Substitutions in a Nanobody Against a Carboxypeptidase Regulatory-Like Domain

The target is a carboxypeptidase regulatory-like domain-containing protein from Isosphaeraceae.

Target sequence: MKLDVILFSVVGLFAFGCGDETSGPAIYPISGKVLVDGRPAAKAQVSFHALNGPGGETLQPIAIAEADGSFRPSTRFSHDGAPAGNYVVTVVWPKVNLDHGEEVAGPDLLRGKYSDPARSGLTATIKEGENTLPPFQLKTSR

Starting nanobody, numbered sequentially along the chain: QVQLVETGGGLVQPGGSLRLSCTASGFSISDYAMTWYRQAPGKQRELVAVINASGDYTNYTDSVRGRFTISRDNTKNMVYLQMNSLKPEDTAVYYCNVFGFNSWGQGTQVTVSS

Computed backbone of the complex, before any changes:
Amino acid sequence: MKLDVILFSVVGLFAFGCGDETSGPAIYPISGKVLVDGRPAAKAQVSFHALNGPGGETLQPIAIAEADGSFRPSTRFSHDGAPAGNYVVTVVWPKVNLDHGEEVAGPDLLRGKYSDPARSGLTATIKEGENTLPPFQLKTSR
Amino acid sequence: QVQLVETGGGLVQPGGSLRLSCTASGFSISDYAMTWYRQAPGKQRELVAVINASGDYTNYTDSVRGRFTISRDNTKNMVYLQMNSLKPEDTAVYYCNVFGFNSWGQGTQVTVSS
């Protein structure tokens, strides 16, 4: 009797806590890379714009490219990824200047070529599970 | 010279409101996602809010969601943080930045009295 009561109580409570029943869509991890003229685009801002969001959907995963050009988008600031779906991708790449030993943003080195969702030409499809995107191979010239 | 200057901090009672301003000079913010961070004494700096370049997407850390609102005016080269229902745990120096950058100005001190 003693063991049955303990197992029943503890297991039952934990089963209710496993699923998140109160918050938005499931989020799936994403790994990507941004190269410009074959080189890593450190500090590039990468934004994901949903094509088929529900009316009024405002979730927009965003990422910062690391020194090697790799990035992991965040929806809730935890490199958690994005909801499944189809996205237009935009990229802006600030020039990195130093001011008193600290990095500061300068002008977009891509001069707006990839910054407009209507004109960027970049897309991604996010599926359930882990997503490793092909590298975005960008150019400064047109 | 590239510069981001935070203003609008102050001393306020719990439940009060403040509006922070971030003025950019030497570059245009209109193409960039912008952020607010905060740092309380003895704690790591934490991301509070982000706004995309056009201003139609915003996101917040969970502790401020529903109380704080980030906005921007690209014609004035400014970003704002409206802070409502302030709590003692919101006491910090607040900084703005371009998303992904770690340069920090002086910030603006917000103190919620306790």

All structures and effects of substitutions here are inferred from computed predictions, not measured.

1. The nanobody's Tyr32, in CDR1, rests against target Gln45, Val92, Pro94 and Asp108 and hydrogen-bonds to the backbone of Gly106 and Asp108. What happens to predicted binding with Tyr32Met?

Result: It increases greatly, and this candidate becomes the reference, the design to beat. Met32 gives up the hydrogen bonds and Gln45 but adds Pro107. The pose shifts, bringing binder Phe27 onto target Ala105, Gly106 and Pro107, while binder Val2 leaves Val104 and binder Leu47 and Val50 leave Phe77. Closer nonpolar packing around Pro107 may outweigh these losses.

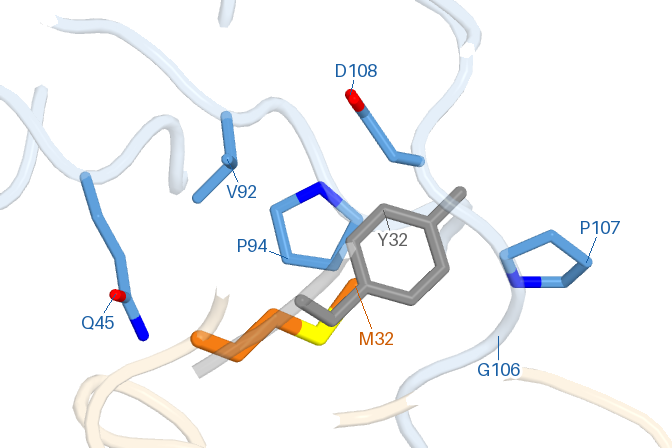
Tyr32Met near target Val92, Pro94, Pro107 and Asp108, with the old side chain gray, the new one orange and target residues blue. In every panel, a dashed line is a polar contact in that particular model; a bond that most other predictions lack is treated as absent in the text.

2. Binder Phe27 lies on target Ala105 through Pro107. In CDR3, Phe101 sits among target Lys43, Pro94, Val96, Glu103, Val104 and Ala105, and Asn102 grazes Ile6. Would Phe27Arg, Phe101Leu and Asn102Ile together be a step backward in the prediction?

Result: Yes, modelled binding worsens sharply, and no reliable pose emerges. Losing the well-surrounded ring at 101 is a plausible cause, but the three substitutions cannot be separated.

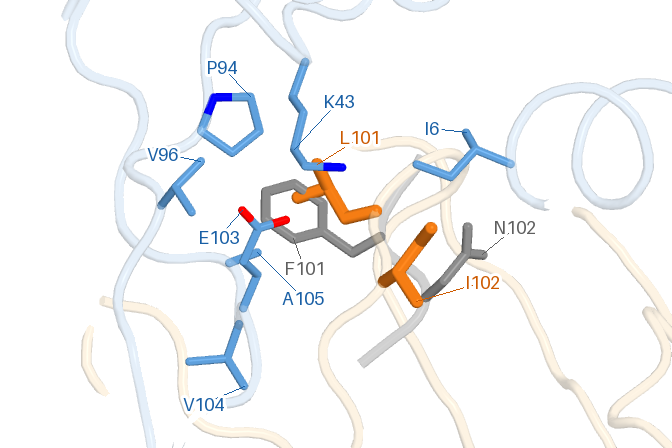
Phe101Leu and Asn102Ile, laid onto the earlier pose, near target Ile6, Lys43, Pro94 and Val96.

3. Binder Met32 touches target Val92, Pro94, Pro107 and Asp108. Is predicted complex formation favoured or disfavoured by Met32Phe?

Result: Disfavoured, so methionine stays. Phe32 keeps the other three partners but misses Pro107, and binder Asp31 comes close to the similarly charged target Asp108. Binder Leu47 also loses target Val10. The rigid ring may fit less well in this setting than a flexible chain.

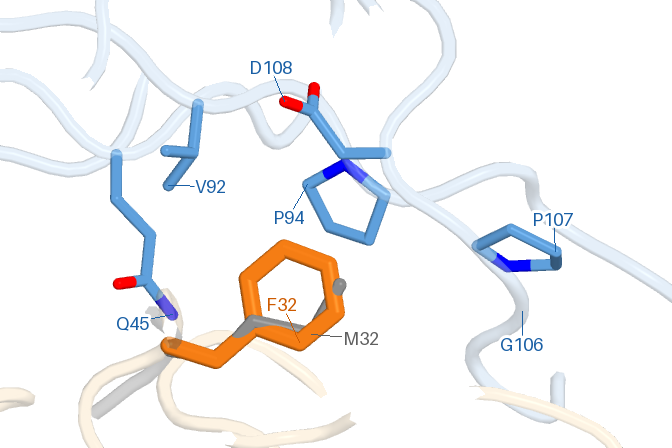
Met32Phe beside target Val92, Pro94, Pro107 and Asp108.

4. Binder Phe101 is bordered by target Pro94, Val96, Val104 and Ala105, along with Lys43 and Glu103. Is Phe101Gln predicted to be deleterious to binding?

Result: Yes, severely, and the nanobody can no longer be placed with confidence. This substitution stands alone, so it shows how much position 101 matters. A polar amide is probably a poor replacement for a broad ring on this largely nonpolar surface.

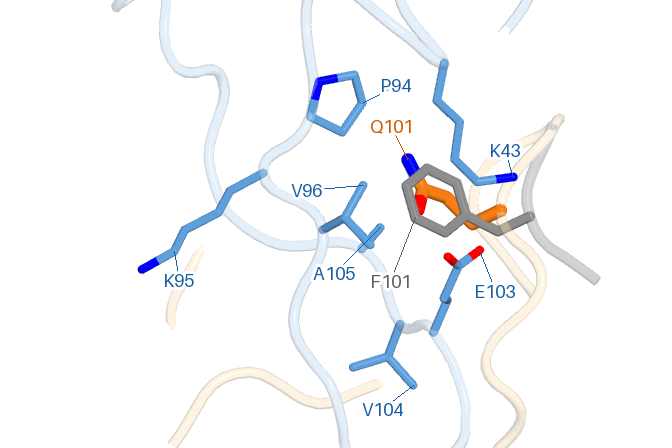
Phe101Gln, laid onto the earlier pose, among target Lys43, Pro94, Val96 and Ala105.

5. In CDR3, Phe99 contacts target Val10, Ile62 and Ile64, and its backbone hydrogen-bonds to Gln45. Does Phe99Tyr make the modelled binder stickier?

Result: Yes, it is predicted to be stickier, and Tyr99 joins Met32 in the reference. The tyrosine keeps both isoleucines and the backbone bond, while both it and binder Leu47 now miss Val10. The added hydroxyl has no evident partner, so the contacts leave the gain unexplained.

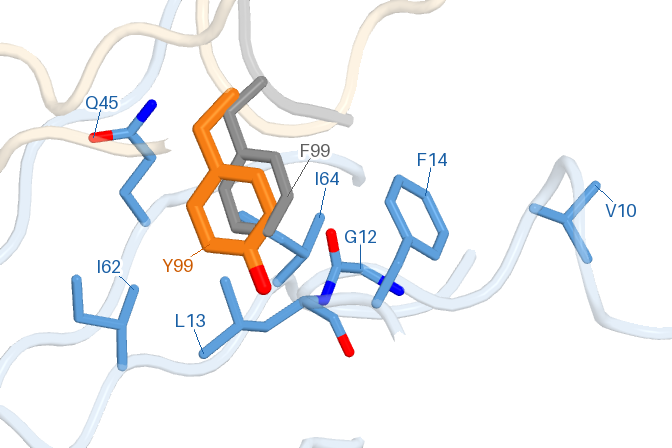
Phe99Tyr near target Val10, Gln45, Ile62 and Ile64.

6. In CDR2, Tyr57 leans on target Leu59 and Gln60 and hydrogen-bonds to the backbone of Thr75. Does Tyr57Arg weaken or strengthen predicted binding?

Result: Neither; it holds about steady, and the reference keeps tyrosine. Arg57 retains Leu59 and Gln60 but loses the Thr75 bond. In a shifted pose, binder Thr58 forms a backbone-to-backbone hydrogen bond with the target's own Thr58. Arginine's long stem can apparently stand in for the ring, and the new bond may offset the lost one.

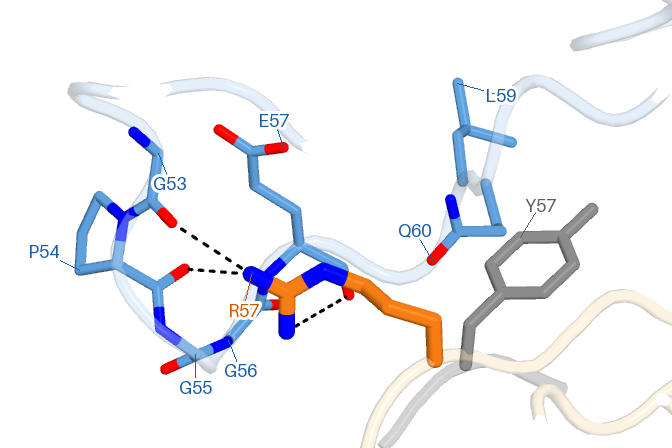
Tyr57Arg beside target Glu57, Leu59 and Gln60.

7. In the reference, CDR2 residues Val50 and Asn59 have no consistent target contact, while Phe101 occupies its site by target Pro94 and Val96. How does computed binding respond to Val50Phe, Asn59Val and Phe101Trp together?

Result: It falls steeply, and the nanobody adopts a different pose. Phe50 meets target Leu51 and Val88, Val59 meets Leu51 and Asn86, and Trp101 has no stable partner. Tryptophan may be too bulky for the original site, or the new hydrophobic CDR2 residues may draw the binder elsewhere.

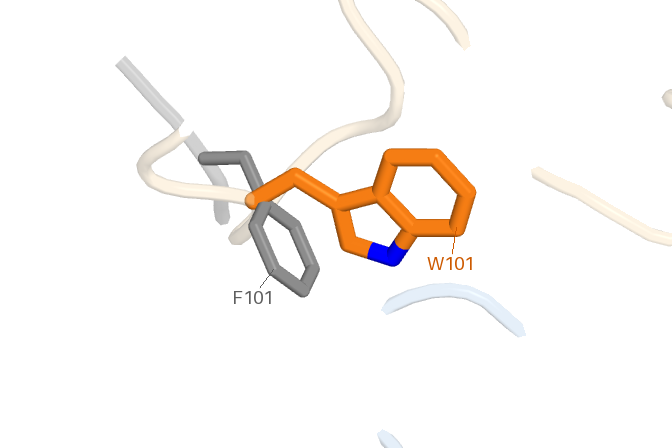
Phe101Trp, with the old binder laid onto the new pose and no target residue close enough to draw.

8. Binder Phe101 spans the surface from target Lys43 to Pro94, Val96 and Ala105. Would Phe101Val set predicted binding back?

Result: Yes, a long way, with no dependable pose. Valine is nonpolar yet fares badly, as glutamine does. Hydrophobicity alone seems insufficient, and the site probably needs the reach and flat face of phenylalanine.

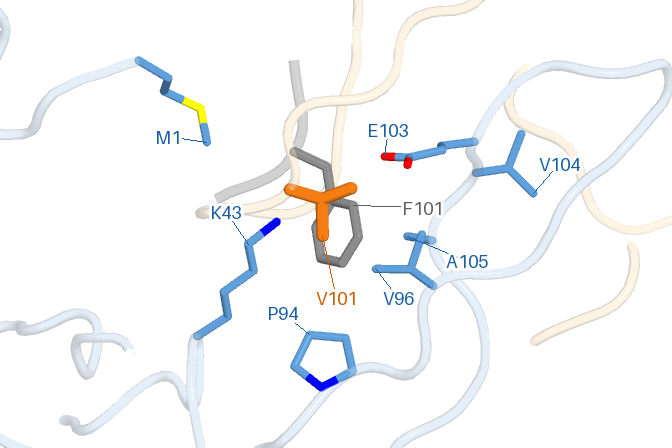
Phe101Val among target Lys43, Pro94, Val96 and Ala105.

9. Binder Tyr99 lies against target Ile62 and Ile64, with its backbone bonded to Gln45. Does the prediction favour or disfavour the complex after Tyr99Gly?

Result: It is strongly disfavoured, and the binder's placement becomes uncertain. Glycine could still offer the backbone bond, but it has no side chain to cover the isoleucines and may also loosen CDR3.

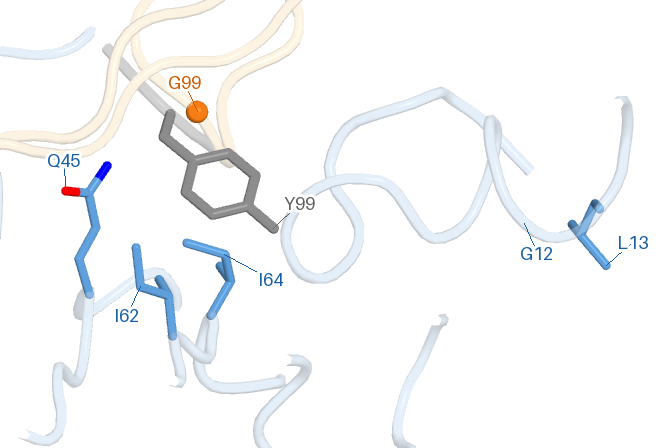
Tyr99Gly near target Gln45, Ile62 and Ile64.

10. In CDR2, Asn52 both touches and hydrogen-bonds to target Gln60. Is Asn52Phe deleterious to modelled binding?

Result: Yes, deleterious. Phe52 contacts Gln60 and reaches Ile62, but its ring cannot supply the hydrogen bond. The pose shifts, and binder Asp31 again approaches target Asp108. The added packing apparently does not repay the lost polar pairing and the possible charge repulsion.

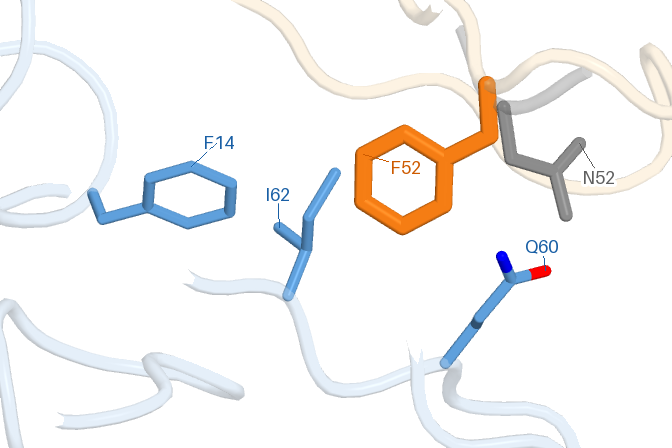
Asn52Phe beside target Phe14, Gln60 and Ile62.

11. Binder Phe27 now touches target Gly106 and Pro107, Tyr99 covers Ile62 and Ile64, and Phe101 fills the site around Pro94 and Val96. Are Phe27Tyr, Tyr99Met and Phe101Leu together expected to make the binder stickier?

Result: No, it is predicted to be far less sticky, with no convincing pose. Both CDR3 rings give way to nonaromatic chains, which likely undermines the core packing, although no single substitution can be blamed.

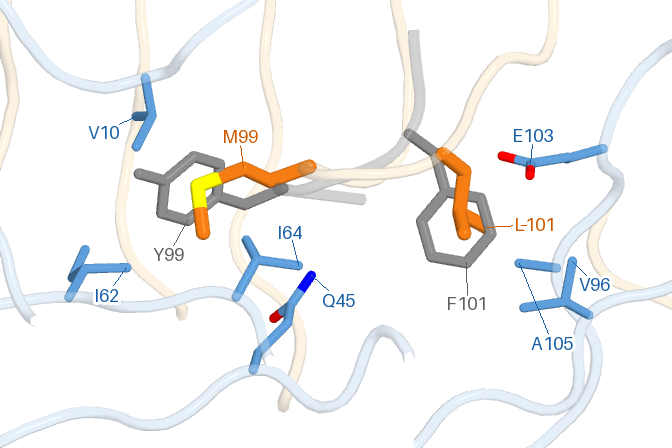
Phe101Leu and Tyr99Met near target Ile62, Ile64, Val96 and Ala105.

12. Binder Asp56 has no lasting target contact, Gly100 hydrogen-bonds through its backbone to target Lys43, and Phe101 touches that lysine and the nonpolar patch beside it. Do Asp56Arg, Gly100Arg and Phe101Leu weaken or strengthen computed binding?

Result: They weaken it greatly, leaving no trustworthy pose. Arginine at 100 could crowd the loop or repel Lys43. However, every candidate lacking Phe101 fares badly, so the arginines cannot be judged separately.

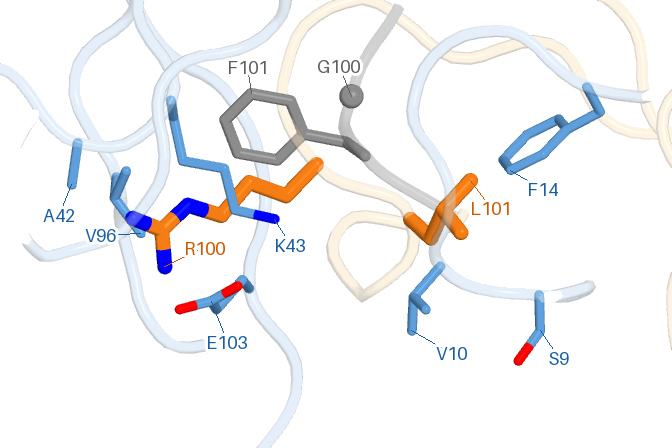
Phe101Leu and Gly100Arg, laid onto the earlier pose, near target Ala42, Lys43 and Val96.

13. The ring of binder Tyr99 covers target Ile62 and Ile64, next to its backbone bond with Gln45. What becomes of predicted binding with Tyr99Ser?

Result: It drops sharply, and the pose is again unresolved. Serine has a hydroxyl and a less flexible backbone than glycine, yet neither helps enough. The missing ring is the likeliest common explanation for both results.

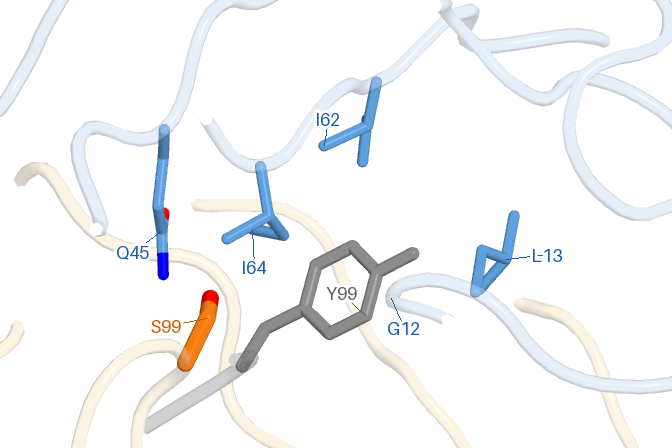
Tyr99Ser, laid onto the earlier pose, near target Gln45, Ile62 and Ile64.

14. In CDR1, Phe27 rests on target Gly106 and Pro107. Would Phe27Trp be a step backward for modelled binding?

Result: No, more like standing still, and the reference is unchanged. The pose shifts and the larger ring adds Ala105. This spot seems to have room for extra bulk without rewarding it.

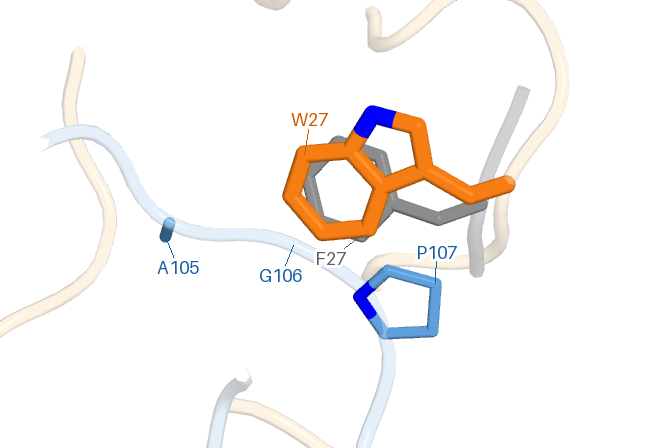
Phe27Trp beside target Ala105, Gly106 and Pro107.

15. At the end of CDR3, Ser103 sits against target Glu102. Is complex formation predicted to be favoured or disfavoured by Ser103Lys?

Result: Heavily disfavoured, even though Lys103 forms a salt bridge with target Asp99 and touches Val104. The pose shifts, the Glu102 contact disappears, and binder Met32 leaves target Asp108 as binder Asp31 approaches it. The long side chain may gain its salt bridge at the expense of the wider fit.

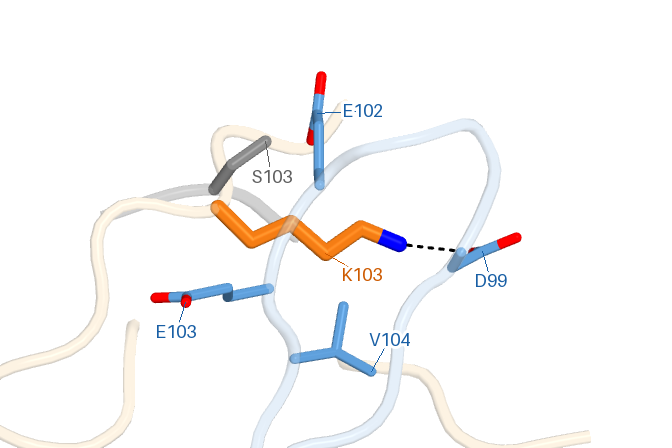
Ser103Lys near target Asp99, Glu102, Glu103 and Val104.

16. In the reference, binder Phe27 touches target Gly106 and Pro107, Met32 touches Pro94 and Asp108, and Tyr57 contacts Leu59, Gln60 and the Thr75 backbone. Are Phe27Asn, Met32Phe and Tyr57Arg together deleterious to predicted binding?

Result: No; they are advantageous, and all three are carried forward. Asn27 keeps Pro107, Phe32 contacts Val92, Pro94, Pro107 and Asp108, and Arg57 lies along target Thr58, Leu59 and Gln60. The pose shifts and the binder's N-terminus engages: Gln1 hydrogen-bonds to Asp99 and touches Val104, while Val2 pairs backbones with Ala105. Binder Asp31 loses target Ser115. Alone, Met32Phe was unfavourable before Tyr99 arrived, and Tyr57Arg was neutral. A smaller residue at 27 may make room for Phe32 and the N-terminus, but no candidate isolates that effect.

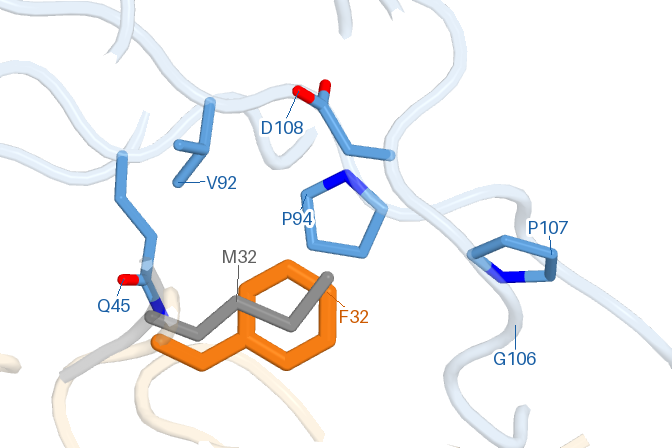
Met32Phe among target Val92, Pro94, Pro107 and Asp108.

The best design is candidate 16, which differs from the start by Phe27Asn, Tyr32Phe, Tyr57Arg and Phe99Tyr. Its interface is confidently modelled, and its predicted binding is far better than that of the starting nanobody.

Final sequence: QVQLVETGGGLVQPGGSLRLSCTASGNSISDFAMTWYRQAPGKQRELVAVINASGDRTNYTDSVRGRFTISRDNTKNMVYLQMNSLKPEDTAVYYCNVYGFNSWGQGTQVTVSS

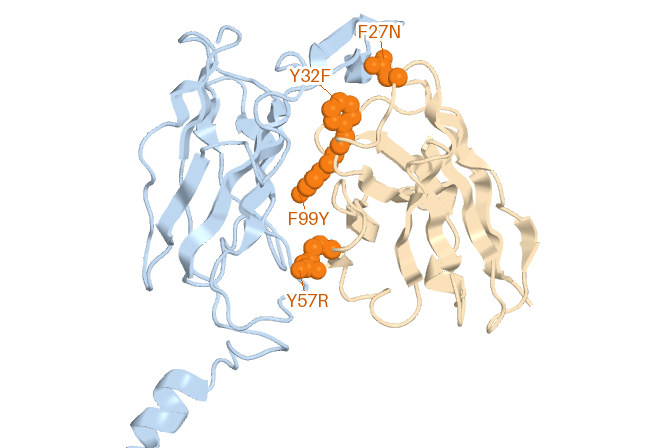
The whole final complex, with the target pale blue, the binder pale orange and side chains that differ from the start as orange spheres.

What does this target want from a binder? Above all, the predictions favour two aromatic residues in CDR3: phenylalanine at 101 against target Lys43, Pro94, Val96 and Glu103 through Ala105, and tyrosine, ahead of phenylalanine, at 99 over Ile62 and Ile64. Backbone hydrogen bonds accompany them, from binder Ala33 and Tyr99 to target Gln45 and from Gly100 to Lys43.

In CDR1, they favour a nonpolar residue at 32 near target Pro94 and Pro107, with methionine or phenylalanine preferred according to the surrounding sequence. Position 27 accepts large rings or, in the final combination, asparagine. In CDR2, asparagine at 52 suits target Gln60, and either tyrosine or arginine serves at 57. Serine is preferred to lysine at 103, beside target Glu102.

The predictions argue against removing either CDR3 ring, trading the Asn52 hydrogen bond for bulk, or adding a salt bridge that displaces the rest of the interface. Poses that bring binder Asp31 near target Asp108 also tend to accompany weaker predicted binding.